An arginine gives this site its character. It lies in a loop, carries a positive charge and presents a long side chain that a binder can both pair with and pack against. The target is a DUF2283 domain-containing protein from Gloeocapsopsis, and the binder is a nanobody, which reaches its target mainly through three loops, CDR1, CDR2 and CDR3. Residues are numbered sequentially along each chain shown, not by an antibody scheme.

Target sequence: MKFTYDKATDDAYIKFSPKSVVDSIEIEEDIVFDLDENDEVIGVEILSLKNKTPEQLRNIYRYSEYPIKNEDIQELKDIFSCFIPCGV

Starting nanobody: QVQLVESGGGLAKPGGSLRLSCVATGTIVSRNAMGWYRQAPGKDRELVAEILVNGFIIYADSVKGRFTISRDDAKNAVYLQMSDLKSEDTAVYYCNIAESVKDGKRLRLYTYWGQGTRVTVSS

The arginine is target R62. In the starting model, binder E50 in CDR2 formed a salt bridge with it, binder A33 in CDR1 and L109 in CDR3 packed against it, and binder N96 in CDR3 hydrogen-bonded to it. Around this center, CDR2 lay against target Y61 and a helix containing N70, I73 and Q74, while CDR3 ran beside the target strand holding I25, E26 and I27. Both the structures and the outcomes below are predictions computed from modeled complexes; nothing was measured. Each trial was made on the reference, the best design so far, which was replaced only when a trial was predicted to do better.

## Trial 1: I58V/L109Y

This trial joined I58V in CDR2 to L109Y in CDR3. Predicted binding was reduced, and the reference stayed. Binder I58 had packed on target Y61, and L109 on target N59, R62 and Y63. Neither new side chain was placed confidently, so their contacts cannot be read. Tyrosine is bulkier than leucine and valine smaller than isoleucine, so either change may have disturbed the packing; the pair does not show which mattered.

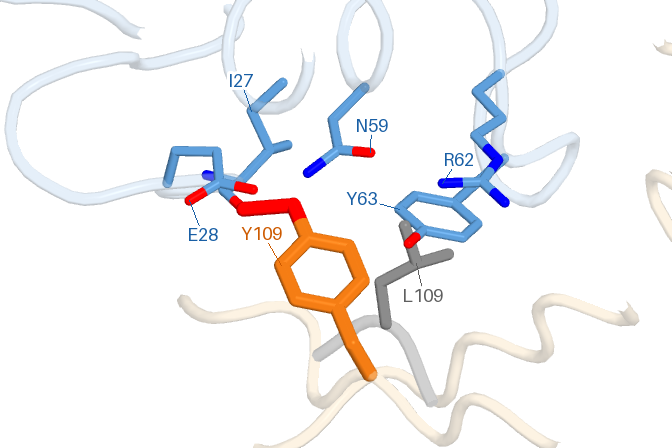
Close-up of L109Y, with the old side chain in gray, the new one in orange and target residues I27, E28, N59, R62 and Y63 in blue. In every panel, a dashed line is a polar contact in that particular model; only those that persist from model to model count as bonds in the text.

## Trial 2: K102R/R106Y

Two CDR3 edits, K102R and R106Y, left predicted binding unchanged, so neither was kept. Binder R102 still packed on target I25, as K102 had, and added a hydrogen bond to target Y66. Binder Y106 kept its packing on target E26 but lost the salt bridge R106 had made there, since tyrosine has no positive charge. A gain and a loss may have offset each other, though the pair cannot prove it.

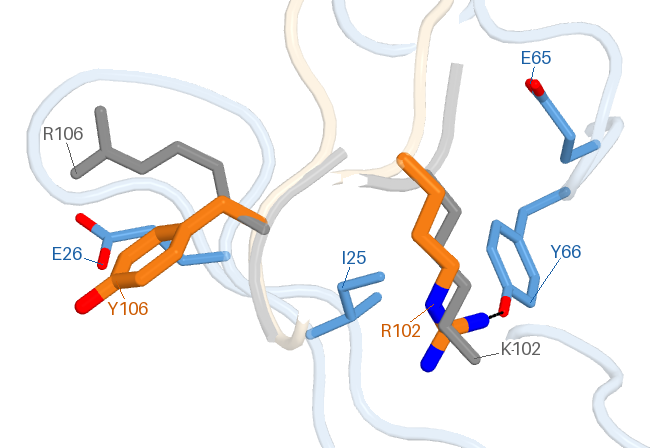
Close-up of K102R and R106Y beside target residues I25, E26, E65 and Y66.

## Trial 3: K105F

In CDR3, K105F exchanged a charged side chain for an aromatic one. Computed binding stayed level, and the reference stood. Binder K105 had met target E26 through a backbone-to-backbone hydrogen bond, and F105 kept it. That contact does not depend directly on the side chain, which probably explains the tolerance.

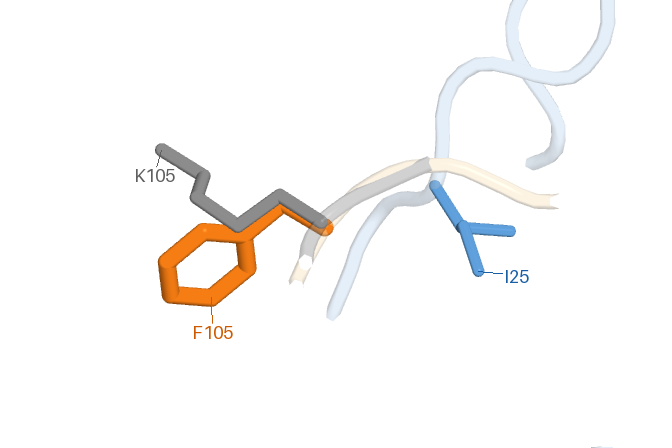
Close-up of K105F beside target residue I25.

## Trial 4: L107V

L107V trimmed a nonpolar side chain in the middle of CDR3's contact with the target. Predicted affinity was about the same, so the edit was not carried forward. Binder L107 had packed on target I25, I27, Y63, E65 and Y66; V107 kept I25, Y63 and Y66, along with the backbone hydrogen bonding to target E26. The smaller side chain gave up some contacts but remained nonpolar, which may have been enough here.

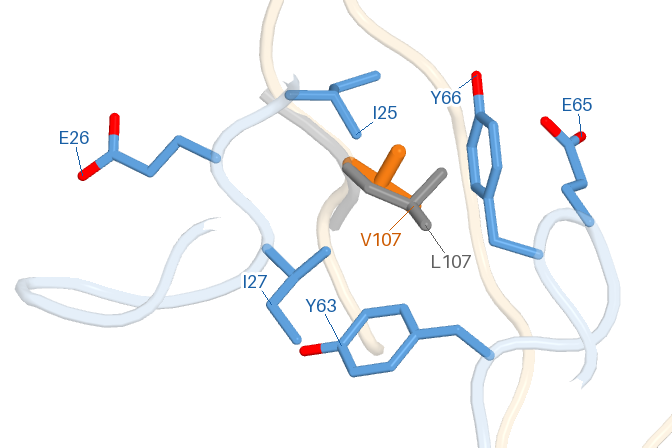
Close-up of L107V among target residues I25, E26, I27, Y63, E65 and Y66.

## Trial 5: K105M/L109D

K105M and L109D were made together in CDR3. Computed binding went down sharply, and the reference was retained. Binder K105 had offered its backbone to target E26, while L109 had packed on target N59, R62 and Y63. Neither replacement had a reliable modeled position. Aspartate put a negative charge where a nonpolar side chain had been, a plausible source of the loss, but the double edit does not isolate it.

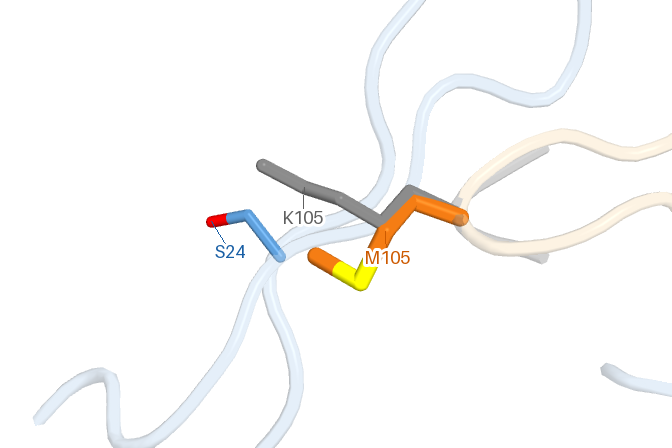
Close-up of K105M beside target residue S24.

## Trial 6: L109R

Here L109R was made alone. It was predicted to weaken binding by a large margin, and it was dropped. Binder L109 had packed on target N59, R62 and Y63; the model gave R109 no dependable placement. Arginine is long and charged, so it likely could not replace leucine's compact, nonpolar packing.

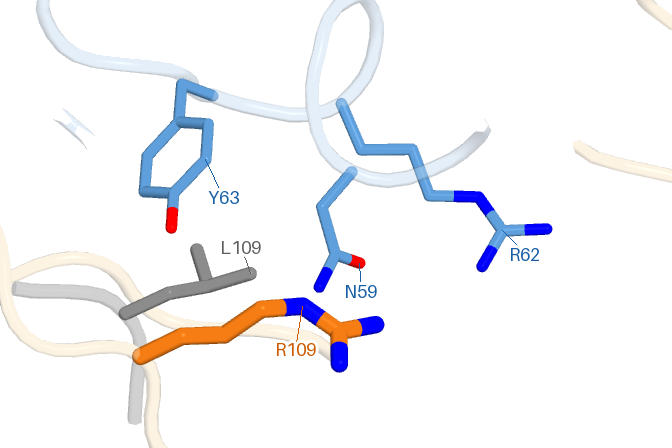
Close-up of L109R beside target residues N59, R62 and Y63.

## Trial 7: L109Y/T111I

L109Y returned, this time with T111I near the end of CDR3. Predicted affinity decreased, and the reference did not change. Binder T111 had made only marginal contact with target R62, whereas L109 had packed on N59, R62 and Y63. Both new side chains were placed too uncertainly to interpret. The larger, partly polar tyrosine may again have fitted poorly, but it was not tested by itself.

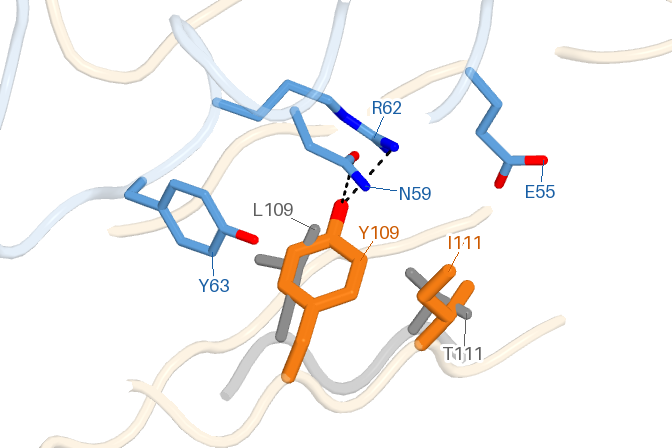
Close-up of L109Y and T111I near target residues E55, N59, R62 and Y63.

## Trial 8: N32L

N32L replaced a polar CDR1 side chain with a nonpolar one. Predicted binding was unchanged, leaving the reference in place. Both binder N32 and L32 only grazed target S64, so the side chain probably had little to gain or lose there. Elsewhere, binder S100 picked up a hydrogen bond to target E65, without a visible benefit in the prediction.

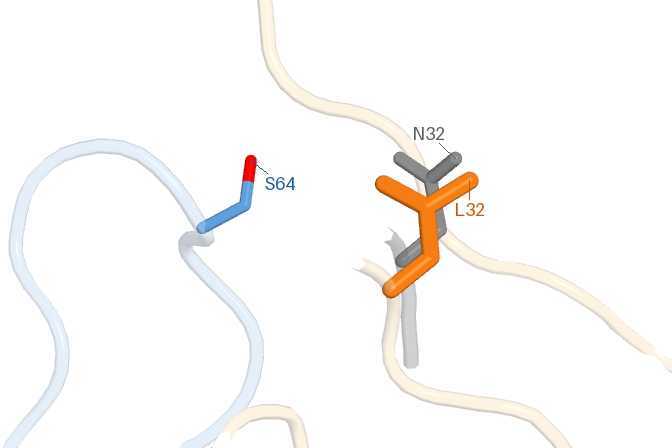
Close-up of N32L beside target residue S64.

## Trial 9: R106K

R106K kept the positive charge in CDR3 but changed the group that carries it. Predicted affinity held steady, and the edit was not adopted. Binder R106 had packed on target E26 and formed a salt bridge with it; K106 kept only the packing in the model. Lysine's charge still suits a nearby glutamate, which may have softened the loss. Binder S100 also gained a hydrogen bond to target E65.

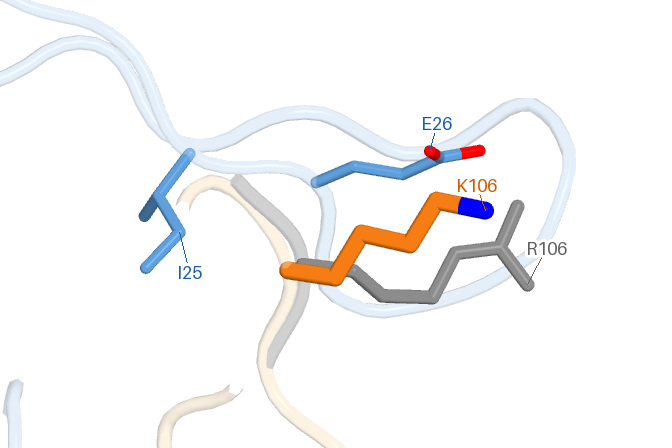
Close-up of R106K beside target residues I25 and E26.

## Trial 10: R106Y

R106Y now stood alone, without K102R. Computed binding was again unchanged, so the reference remained. Binder Y106 packed on target E26 as R106 had, but without the salt bridge. Packing by a large side chain may be sufficient at this position, with the charge pair adding little to the prediction.

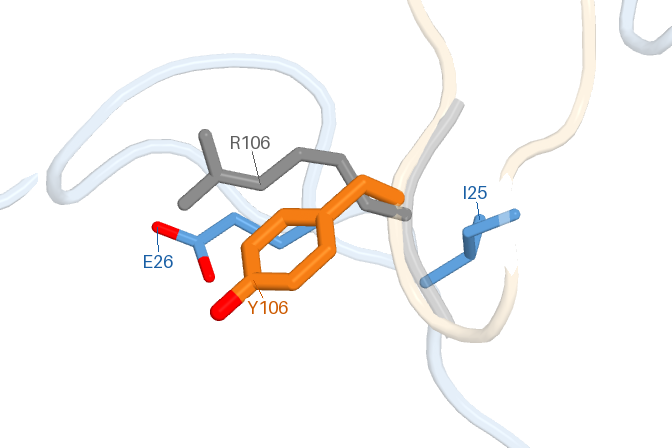
Close-up of R106Y beside target residues I25 and E26.

## Trial 11: V101L

V101L enlarged a nonpolar side chain in CDR3. Predicted binding did not move, and V101 was kept. Binder V101 had only brushed target E65, and L101 held no steady contact with the target. Binder S100 also lost a hydrogen bond to the backbone of target S64, yet the outcome did not register it. A position with so little contact probably had little influence.

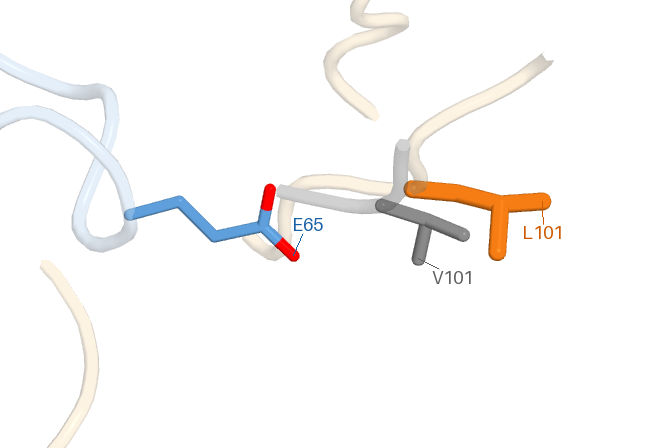
Close-up of V101L beside target residue E65.

## Trial 12: N54T

In CDR2, N54T exchanged an amide side chain for a smaller one with a hydroxyl and a methyl group. Predicted binding was improved, and N54T entered the reference. Binder N54 had hydrogen-bonded to target N70 and to the backbone of target I68; T54 kept only the bond to N70. Meanwhile, binder L52 gained packing on target I73. That extra nonpolar contact may have outweighed the lost hydrogen bond.

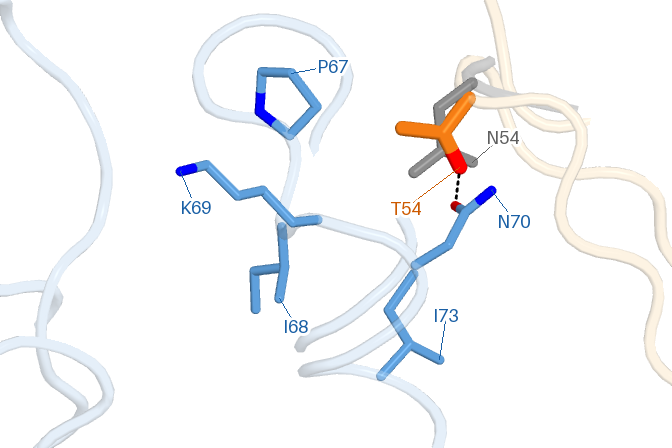
Close-up of N54T beside target residues P67, I68, K69, N70 and I73.

## Trial 13: S100N/R108Y

S100N and R108Y were paired in CDR3. Predicted affinity was unchanged from the new reference, and neither edit was carried forward. Binder S100 had packed on target Y63 and hydrogen-bonded to S64 and to the backbone of S64 and E65. N100 added packing on E65 but lost the bond to the S64 side chain. Position 108 only skimmed target Y63 before and after. Mixed gains and losses fit a level result.

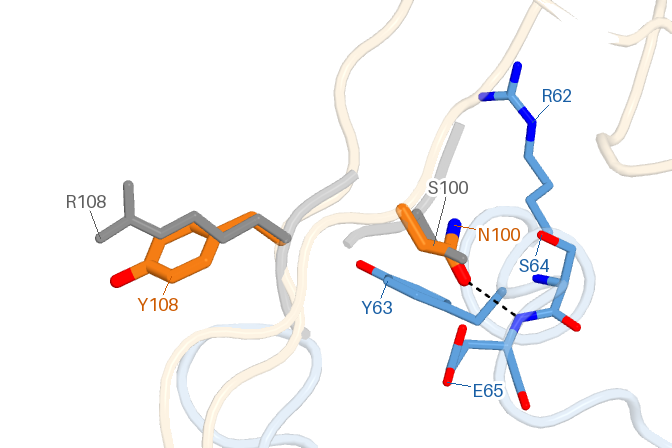
Close-up of S100N and R108Y beside target residues R62, Y63, S64 and E65.

## Trial 14: S100T

S100T added one methyl group while keeping the hydroxyl. It was predicted to strengthen binding, and it joined N54T in the reference. Binder T100 still packed on target Y63 and hydrogen-bonded to the side chain and backbone of S64. It lost the bond to the backbone of E65 but gained packing on that residue. The added methyl, with the hydroxyl retained, is a reasonable explanation. Binder L52 also gained packing on target R62, and I58 on Y61.

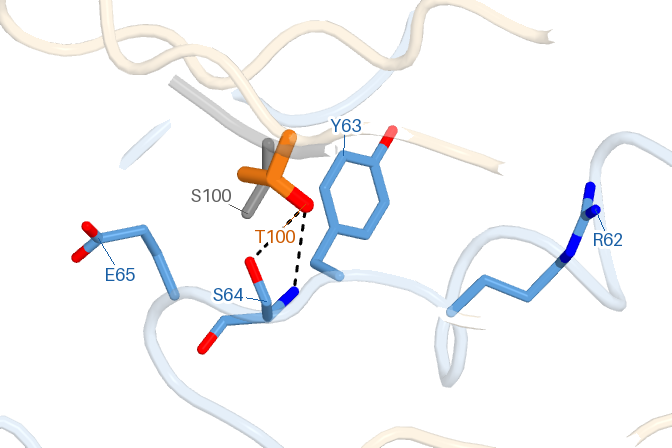
Close-up of S100T beside target residues R62, Y63, S64 and E65.

## Trial 15: L107I

L107I altered the shape of a nonpolar CDR3 side chain while keeping its size. Predicted affinity was far lower, and L107 stayed. Binder I107 lost packing on target I27 but kept I25, Y63, E65, Y66 and the backbone hydrogen bonding to E26. Elsewhere, the model lost contacts from binder Y37 to target R58, L52 to R62, and T100 to the backbone of S64. The local contacts do not explain so large a drop, especially as V107 had lost more of them without a penalty in an earlier reference.

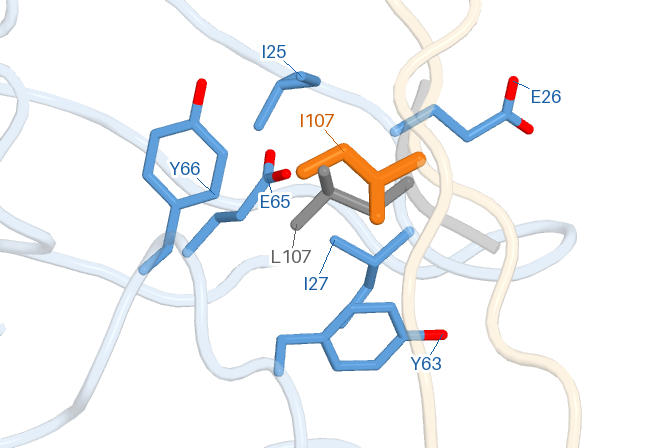
Close-up of L107I among target residues I25, E26, I27, Y63, E65 and Y66.

## Trial 16: A33Q

In CDR1, A33Q placed a longer, polar side chain against the central arginine. Computed binding went down by a large margin, so A33 was retained. Binder A33 had packed on target R62; Q33 did so too and added a hydrogen bond. However, binder E50 and L52 lost their packing on R62, and F56 lost its packing on target K77. The larger side chain probably crowded its neighbors, costing more than its own bond returned.

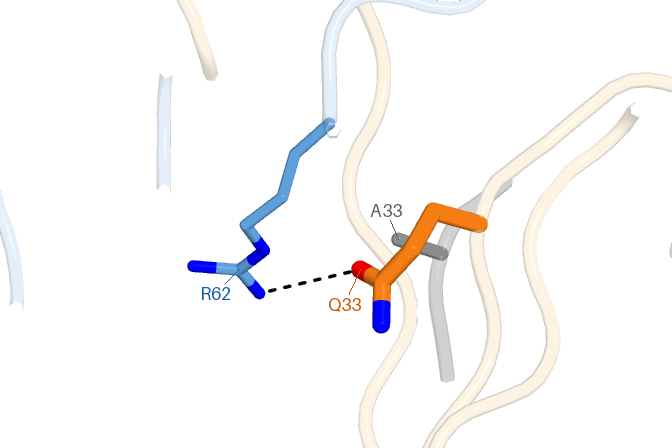
Close-up of A33Q beside target residue R62.

## Trial 17: A98I/R106K

Two CDR3 edits, A98I and R106K, were combined. Predicted binding was improved, and both entered the reference. Binder A98 had barely met target R62, whereas the larger, nonpolar I98 packed on it. K106 kept packing on target E26 without the salt bridge. Contacts from binder Y37 to target R58, and from L52 and N96 to R62, were lost. R106K alone had been neutral in an earlier reference, so A98I is the likelier contributor, but it was never isolated.

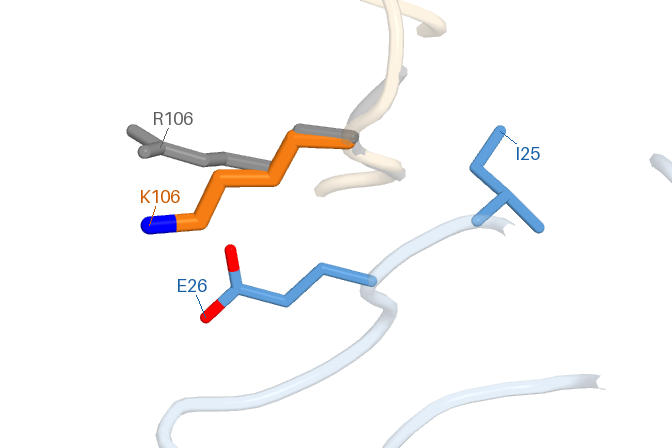
Close-up of R106K beside target residues I25 and E26.

## Trial 18: R31K/I58M

R31K in CDR1 and I58M in CDR2 were made together. Predicted affinity stayed where it was, and neither edit was adopted. Binder K31 touched target S64 as slightly as R31 had, and M58 packed on target Y61 and K77 just as I58 had. Charge was conserved at one position and nonpolar character at the other, which may account for the level result.

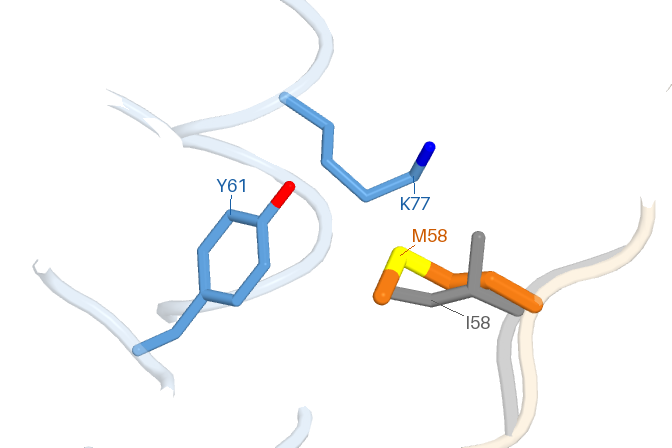
Close-up of I58M beside target residues Y61 and K77.

## Trial 19: L52S

L52S replaced a nonpolar CDR2 side chain with a small polar one. Predicted binding was reduced, and L52 was kept. Binder L52 had packed on target Y61 and I73; S52 made only slight contact with Y61, N70 and I73. New hydrogen bonds from binder Y37 to target R62 and from the T54 backbone to N70 did not make up the difference. Serine is probably too small and polar to replace leucine's packing.

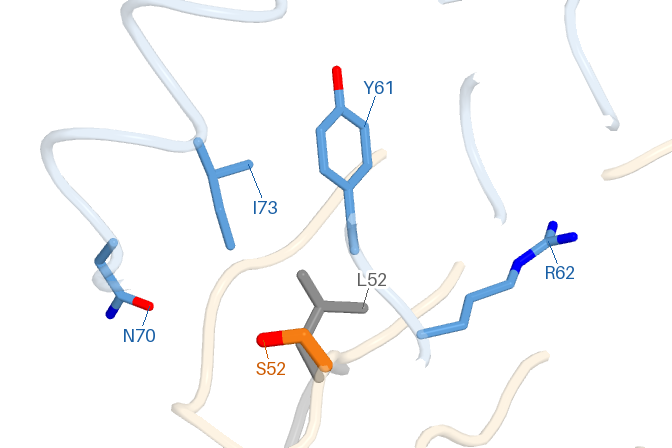
Close-up of L52S beside target residues Y61, R62, N70 and I73.

## The final design

The last reference was the overall best. It carried N54T, A98I, S100T and R106K, and its predicted affinity was far higher than the starting design's. The modeled interface is only moderately confident, and whether the nanobody truly binds is unknown.

Final nanobody: QVQLVESGGGLAKPGGSLRLSCVATGTIVSRNAMGWYRQAPGKDRELVAEILVTGFIIYADSVKGRFTISRDDAKNAVYLQMSDLKSEDTAVYYCNIIETVKDGKKLRLYTYWGQGTRVTVSS

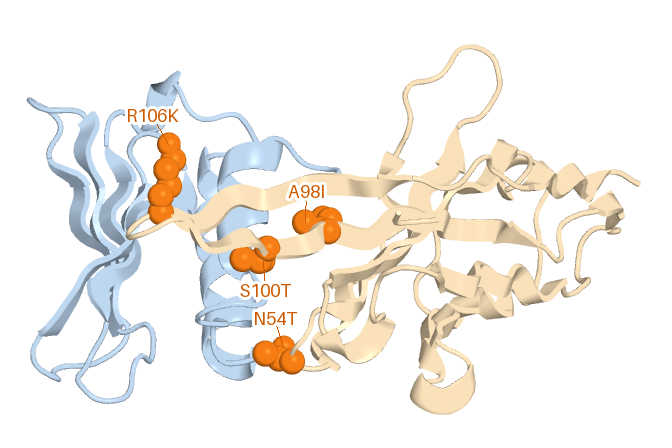
The whole final complex, with the target in pale blue, the binder in pale orange and the side chains that differ from the start as orange spheres.

## What this target wants from a binder

The predictions favor a binder that surrounds target R62 without crowding it. Binder E50 supplies the opposite charge, though it was never varied. Position 33 favors a small side chain, since glutamine was costly. Position 98 appears to welcome a larger nonpolar one, with the caution that A98I was tested only alongside R106K.

Beside R62, position 109 favors leucine. Arginine alone was predicted to be much worse, and the pairs containing tyrosine or aspartate also lost ground. Position 107 needs a nonpolar side chain, preferably leucine: valine was neutral in one reference and isoleucine harmful in another, for reasons the contacts leave open.

Toward Y61 and the helix, position 52 wants a nonpolar side chain large enough to pack, and position 54 favors threonine. Position 58 tolerated methionine in a pair, while valine appeared only in a losing pair. Binder F56 also packs on this helix, but was not tested.

Near S64 and E65, position 100 favors threonine, which combines a hydroxyl with a methyl. Position 106, facing E26, accepted arginine, lysine or tyrosine, so packing seems to matter more than an exact charge pair. Position 105 tolerated phenylalanine, perhaps because its backbone makes the shared contact with E26. The main things to avoid are a charge at 109, a bulky polar side chain at 33 and a small polar one at 52.